A binder for this site on an ester cyclase from a Chloroflexota bacterium has to cover a surface made largely of β-strands, where nonpolar and aromatic side chains lie among charges of both signs. The chemical problem is to bury the nonpolar patches while finding partners for the polar groups that lose their water.

The target sequence is: MQATSLAQAAMEAWEPEGVSRLTSLLSDDFVCRGMLPHPVQKVQYIDFVQAIITAMPDWSFHAHFLYERPLKGQGQSVLFVTQITATHTGDLVLPDLPVIPPTGTKISLPYRHMEYFVTGETITALMADFSPNALEEILAQMGMVLPS

The starting design, a helical minibinder of 68 residues, is: MKTFEEQKKQLLEMVREVKDESPSAIKASLREIADIFEKYVEDNGLSEEQASEYYDELFDEISEILNQ

Computed backbone of the complex, before any changes:
């Protein structure tokens, strides 16, 4: 499967019952930056995706392909710009926080690029261009901040 | 007040200036382009539908430049 198709499949797996597909697309040493307040590995990333899908099952990246380019050495970089939208209609359950019951808030994140790194048939990294990160942007639109 | 065609022309030129530079330079320019477009959407009061149509058109053409 081409690297662009793997990245697209990973974003499409952000839906109810898509987590097993997403798990199979990510390498065991997968790292994500820019989605949570700190870098996370595969298990934490999958848990985050599940929490978001449960709270916002209409989550959509509206991803627009920009390029696929070879990396120095091996693998490919696949770059998208995103226009993420969602509605907070379910319980949001995050580690070490009280459950956030549905607020009905319509989330619309700023236009940001997302870069997937692919080697062979798996995604080894995701770097998202959110500032400070996607979770804090989501919470801010809900009128919330993470405890410091 | 700029039309979208005028705004797009400016943004596409920004991409042409960096398309042969490092991935880091391209991504920095893409962030600046996204911010300018977001402001254009706000300043012109575009509906979600109109903003989405212009977003698709802009980034299709950016992709064409980056894949030359």
């Amino acid at each position: 499967m081409q690297a662009t198709s793997l990245a697209q499949a990973a974003m499409e797996a952000w839906e109810p019952e898509g987590v097993s597909r997403l798990t199979s697309l990510l390498s065991d040493d997968f790292v994500c930056r820019g989605m949570l307040p700190h870098p996370v590995q595969k298990v934490q990333y999958i848990d985050f995706v599940q929490a978001i899908i449960t709270a916002m099952p209409d989550w959509s990246f509206h991803a627009h392909f920009l390029y696929e380019r070879p990396l120095k050495g091996q693998g490919q970089s696949v770059l998208f710009v995103t226009q993420i939208t969602a509605t907070h209609t379910g319980d949001l359950v995050l580690p070490d926080l009280p459950v956030i019951p549905p607020t009905g808030t319509k989330i619309s994140l700023p236009y940001r690029h997302m870069e997937y790194f692919v080697t062979g048939e798996t995604i080894t990294a995701l770097m998202a261009d959110f500032s400070p990160n996607a979770l804090e942007e989501i919470l801010a639109q809900m009128g919330m901040v993470l405890p410091s | 007040m700029k039309t979208f065609e005028e705004q797009k022309k400016q943004l596409l030129e920004m991409v042409r200036e960096v398309k042969d530079e490092s991935p880091s330079a391209i991504k920095a320019s893409l962030r600046e382009i996204a911010d300018i477009f977001e402001k254009y959407v706000e300043d012109n009061g575009l509906s979600e539908e109109q903003a989405s149509e212009y977003y698709d058109e802009l980034f299709d053409e950016i992709s064409e430049i980056l894949n030359q």

All structures and effects described here come from computation, and none has been measured. Each mutant is built on the best design so far, called the parent sequence, and compared with it. Changes are always made in the binder, which meets the target mainly through its second and third helices.

The K27V/D60S mutant shows much poorer predicted binding. In the parent sequence, Lys27 of helix 2 lies against the target's Leu79 and His113 and forms a salt bridge with its Glu115, while Asp60 of helix 3 hydrogen-bonds to target His64. Valine reaches only Leu79, and serine finds no lasting partner. Both changes remove polar interactions, so either could be responsible.

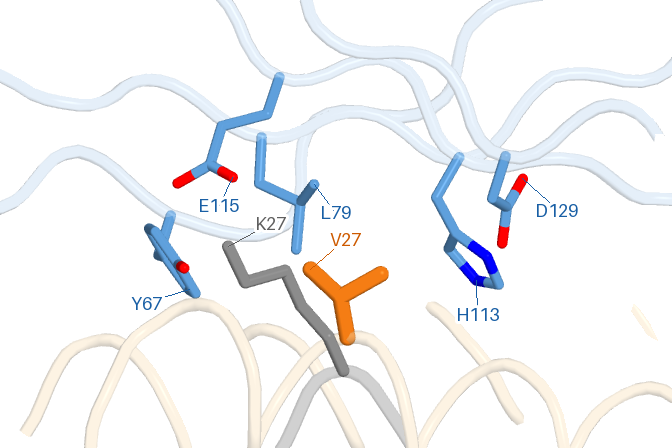
The K27V change, with the old side chain in gray, the new one in orange and target residues, including Leu79, His113 and Glu115, in blue. In every panel, a dashed line is a polar contact in that particular model; only those that persist from model to model count as bonds in the text.

As a result of R31H and N67L, predicted affinity falls sharply. Arg31, on helix 2, rests against target Arg112 and holds target Asp129 by a salt bridge and a hydrogen bond to its backbone. Histidine keeps only a hydrogen bond to Asp129. Near the end of helix 3, leucine touches the target's Phe65 and Tyr67, but its side chain cannot replace the hydrogen bond from Asn67 to the backbone of target Leu66. The two costs cannot be separated.

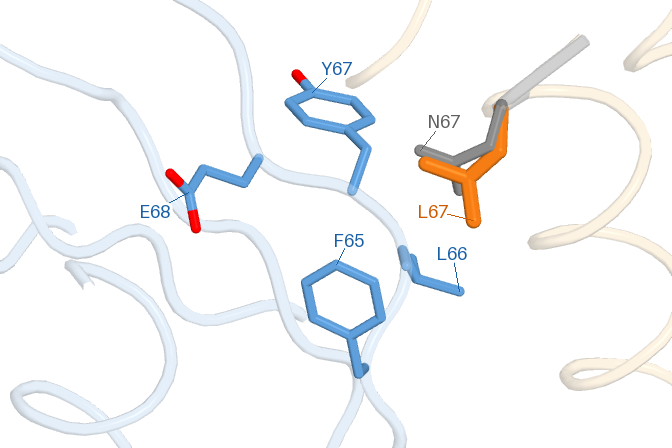
The N67L change beside target Phe65, Leu66 and Tyr67.

Computed against the parent sequence, D56S is essentially neutral for binding. Aspartate and serine at this helix 3 position both merely graze target His64, so there seems little to lose or gain. The change is not carried forward.

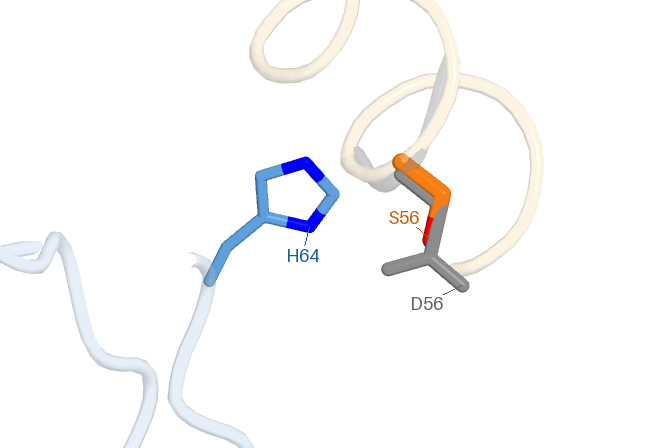
The D56S change beside target His64.

The F59Q mutant's modelled affinity for the target is greatly decreased. Phe59, on helix 3, sits against the target's His64, Leu66 and Val81. Glutamine still reaches His64 and Val81, but a flexible, polar amide is probably a poor substitute for a broad aromatic ring on this largely nonpolar patch.

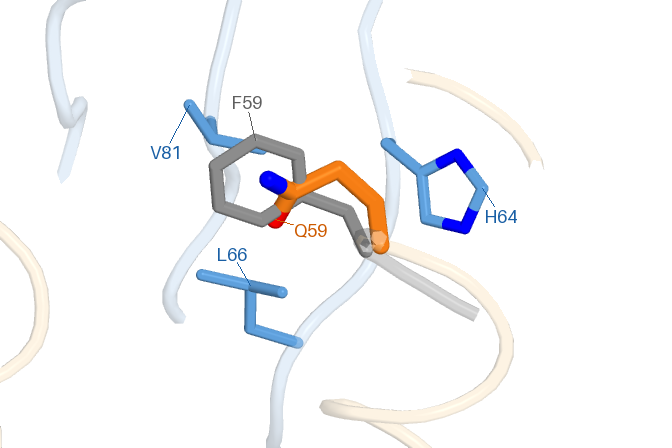
The F59Q change with target His64, Leu66 and Val81.

The E38Y mutant shows far weaker binding in the prediction. Although charged, Glu38 of helix 2 serves here as a packing residue, lying along the target's loop residues Pro110 and Tyr111. Tyrosine retains only Tyr111, and the nearby salt bridge from binder Asp35 to target Arg112 disappears. The bulky ring may disturb the seating of the helix.

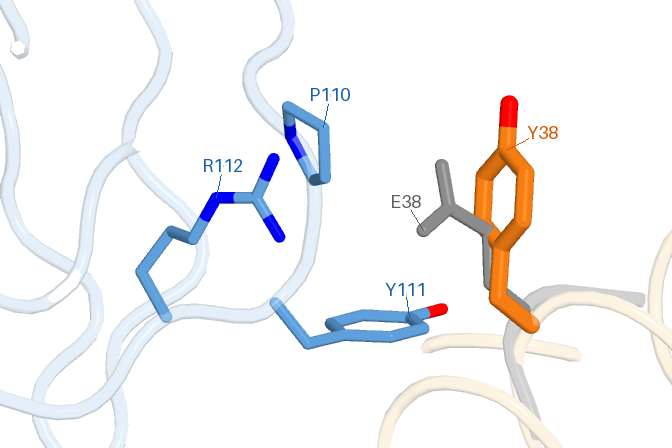
The E38Y change with target Pro110, Tyr111 and Arg112.

With E48K, predicted affinity holds roughly steady. Reversing this charge on helix 3 removes a salt bridge to target Lys106 and leaves the new lysine without a regular partner. The bridge apparently contributes little, as is common when water competes for an ion pair. The parent sequence keeps Glu48.

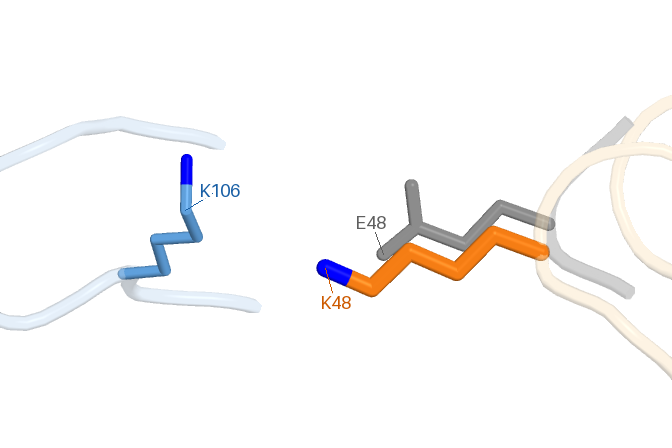
The E48K change beside target Lys106.

Compared with the parent sequence, R31K is computed to be strongly negative for binding. Lysine remains near the like charge of target Arg112, but no longer packs against it or engages target Asp129. Flat guanidinium groups can stack despite their charge and offer several hydrogen bonds, which may explain why positive charge alone does not suffice here.

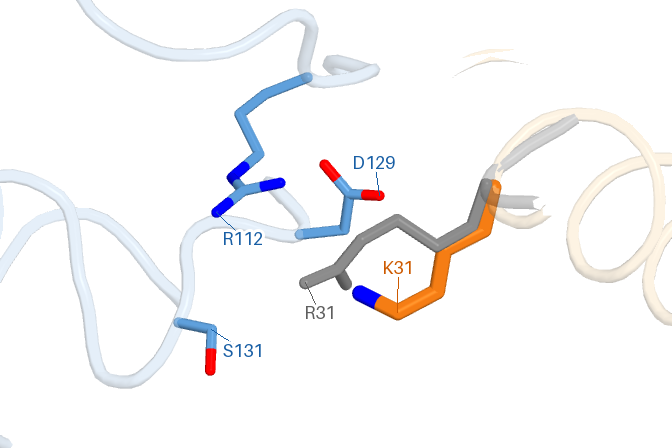
The R31K change with target Arg112, Asp129 and Ser131.

The K27T/N67V mutant's expected affinity is much reduced. Threonine only brushes the target's Tyr67 and Leu79, and the salt bridge to its Glu115 is gone. Valine meets target Phe65 but gives up the asparagine's contact with Tyr67 and its hydrogen bond to the target backbone. Either loss, or both, may account for the decline.

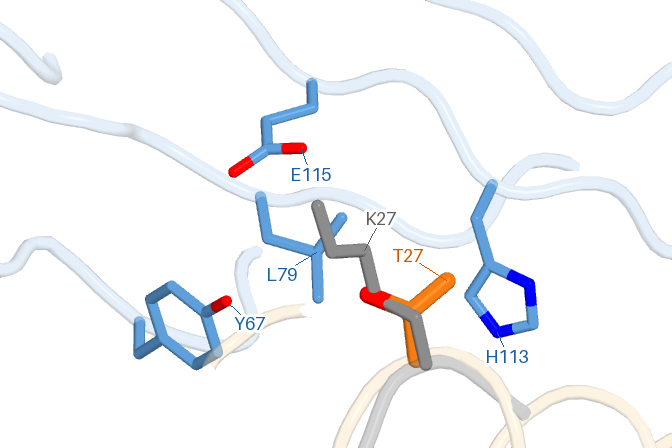
The K27T change with target Tyr67, Leu79, His113 and Glu115.

The K27T/E38Q mutant shows much poorer modelled binding. Threonine again falls short of the target's His113 and Glu115. Glutamine, though nearly the same shape as glutamate, keeps target Tyr111 and loses target Pro110. K27T is common to this mutant and the previous one, which casts suspicion on it without isolating its effect.

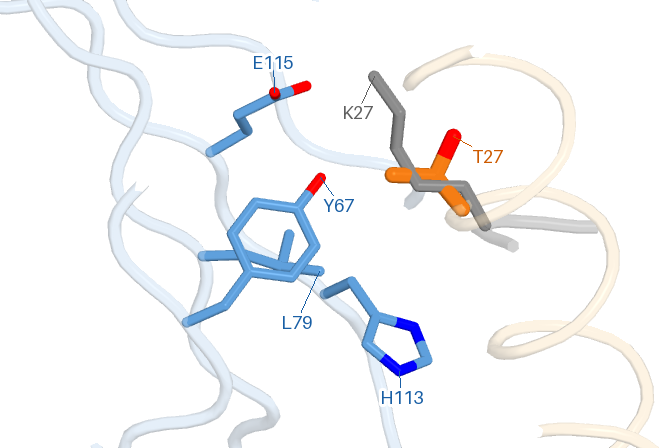
The K27T change near target Leu79, His113 and Glu115.

As a result of E38W and S63W, predicted affinity drops steeply. The mutant cannot be placed reliably on the target, so its contacts are unknown. In the parent sequence, Ser63 of helix 3 hydrogen-bonds to the backbone of the target's Phe65 and Leu66. So close an approach probably leaves little room for tryptophan, although the ring replacing Glu38 may also interfere.

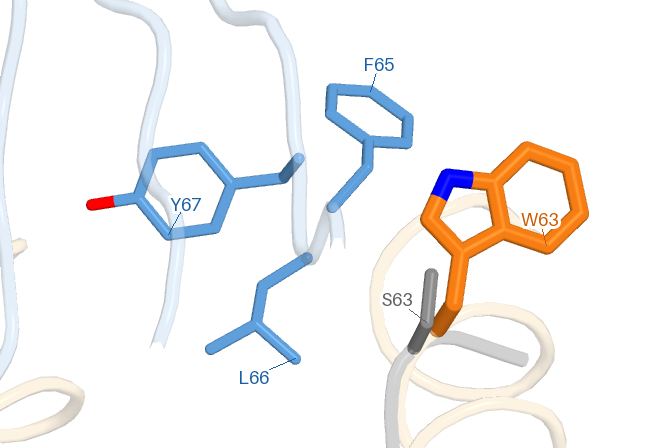
The S63W change with target Phe65, Leu66 and Tyr67.

Set against the parent sequence, E38D with V41M is computed to be very unfavorable for binding. Aspartate, one methylene shorter than glutamate, scarcely reaches the target's Pro110 and Tyr111, and binder Asp35 loses its salt bridge. Farther along helix 2, methionine makes no stable contact where valine had lightly touched Tyr111. Insufficient reach at position 38 is a plausible cause, though V41M may share the blame.

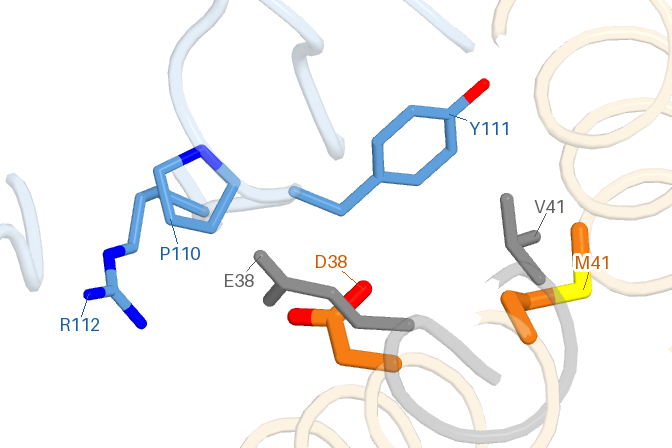
The E38D and V41M changes with target Pro110, Tyr111 and Arg112.

The L66K mutant's predicted affinity is far lower. The binder's own Leu66, on helix 3, lies against target Tyr67 and makes a backbone hydrogen bond to target Arg69. Lysine preserves the tyrosine contact but loses the bond and brings a positive charge close to the arginine. Repulsion is a likely contributor.

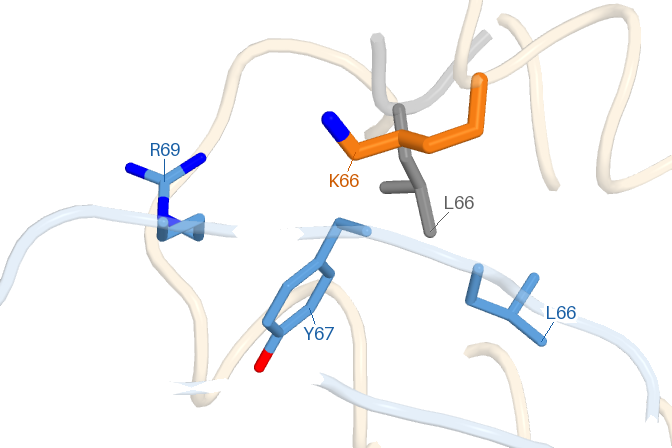
The binder's L66K change with target Leu66, Tyr67 and Arg69.

The L30V mutant shows better predicted binding. Leucine at this helix 2 position contacts target Leu66, whereas valine contacts both Leu66 and His113 of the target. The compact, branched side chain may let the helix settle more snugly on the strands. L30V is carried forward into the parent sequence.

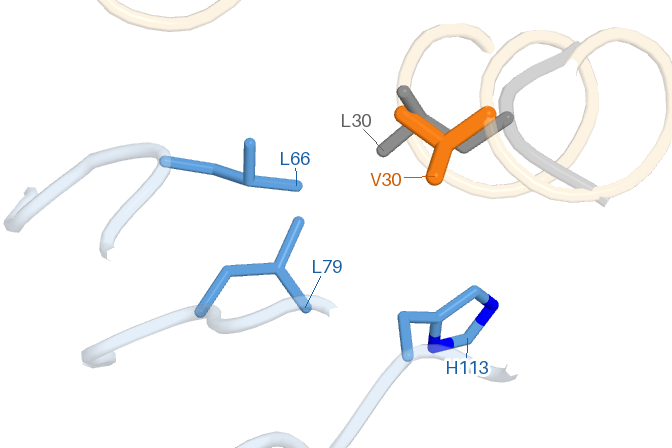
The L30V change with target Leu66, Leu79 and His113.

With D56T and F59L, computed affinity decreases greatly. In the new parent sequence, Asp56 packs against target His64 and hydrogen-bonds to it, while threonine hardly meets it. Leucine touches the target's His64 and Val81, just as Phe59 now does, but lacks the flat ring. Binder Val30 also loses target His113. The result fits a preference for an aromatic residue at 59, but the lost hydrogen bond could matter too.

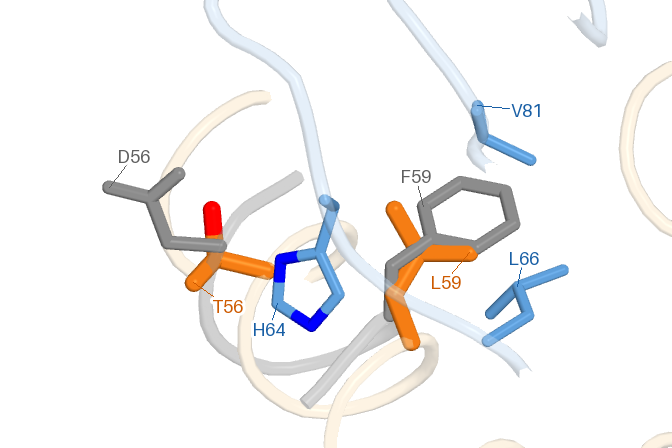
The F59L and D56T changes with target His64, Leu66 and Val81.

Relative to the parent sequence, K27L with S63N is predicted to be strongly negative for binding. No dependable bound arrangement emerges, so new contacts cannot explain the result. Leucine has no charge to offer target Glu115, and asparagine may be too large where serine bonds to the backbone of target Phe65.

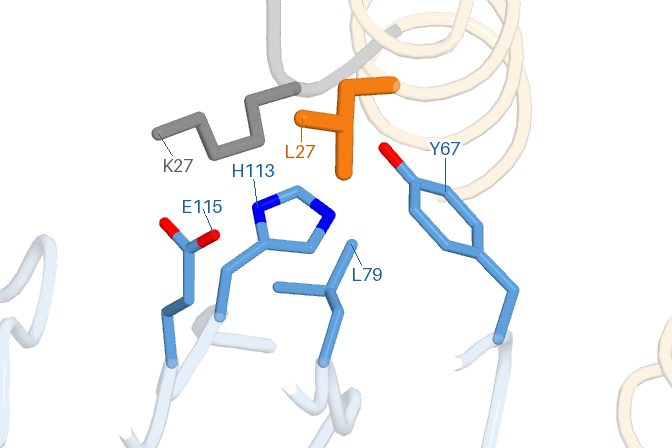
The K27L change with target Tyr67, Leu79, His113 and Glu115.

The I26F/K27R mutant's modelled affinity is decreased. On helix 2, phenylalanine keeps the isoleucine's contact with target Tyr67 and adds target Leu79. Arginine retains the lysine's partners, salt bridge included, and gains a backbone hydrogen bond to target His113. These local contacts do not explain the decline, although elsewhere binder Leu66 loses its bond to target Arg69. Neither change is kept.

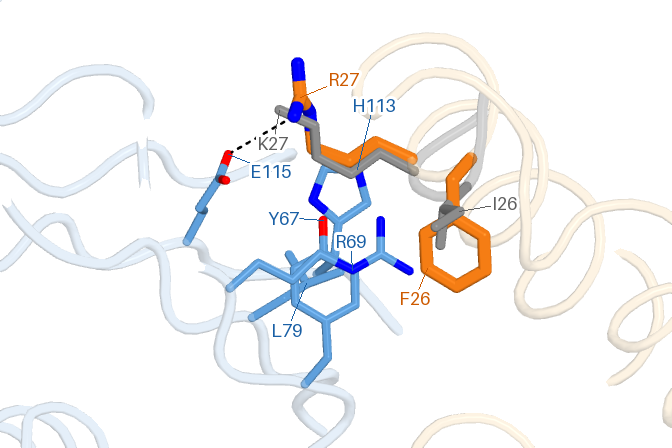
The K27R and I26F changes with target Tyr67, Leu79, His113 and Glu115.

The I26V/R31K mutant shows far poorer computed binding. The shorter valine nearly loses touch with target Tyr67. Lysine this time keeps the salt bridge to target Asp129, yet again fails to pack against target Arg112. Every replacement of Arg31 has lost that packing, which suggests that it matters, though I26V may add to the damage here.

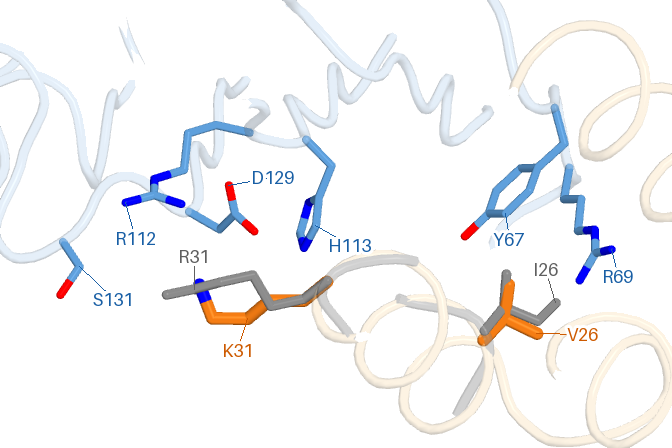
The R31K and I26V changes with target Tyr67, Arg112 and Asp129.

As a result of P23N and S52T, predicted affinity increases. Both original residues make only glancing contact. Now Asn23 of helix 2 rests against target Tyr67, and Thr52 of helix 3, with a methyl group beside its hydroxyl, both packs against target Gln83 and hydrogen-bonds to it. Binder Glu38 also gains a salt bridge to target Arg112, and binder Asp56 reaches target His62. Neither change can be credited alone, and both are carried forward.

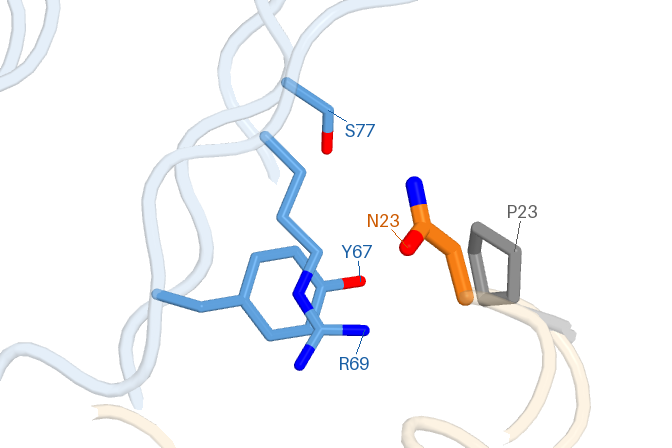
The P23N change with target Tyr67, Arg69 and Ser77.

The best design overall therefore carries P23N, L30V and S52T. It is predicted to bind far better than the starting design, and its interface is modelled with confidence.

Its sequence is: MKTFEEQKKQLLEMVREVKDESNSAIKASVREIADIFEKYVEDNGLSEEQATEYYDELFDEISEILNQ

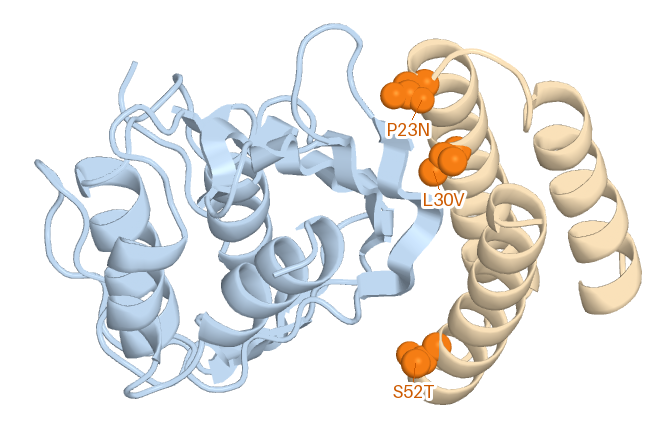
The whole final complex, with the target in pale blue, the binder in pale orange and the side chains that differ from the start as orange spheres.

For this target, the predictions favor two helices that combine close packing with well-placed polar groups. On binder helix 2, they favor lysine at 27, long enough to cross the target's Leu79 and His113 and pair with its Glu115, and a compact valine at 30. Arginine at 31 suits target Arg112 and Asp129, and glutamate at 38 suits target Pro110, Tyr111 and Arg112. On helix 3, they favor phenylalanine at 59 over target His64 and Val81, and leucine over lysine at 66. Binder Tyr55 makes extensive contacts, although it is never varied.

Paired changes give less direct support to the binder's Asn23 and Ile26 against target Tyr67, to its Thr52 against target Gln83, to its Asp56 and Asp60 beside target His64, and to its Ser63 and Asn67 as small polar partners for the target backbone. The predictions argue against removing the aromatic ring at 59, putting bulky rings at 38 or possibly 63, placing a positive charge at 66 beside target Arg69, and assuming that side chains of the same charge are interchangeable.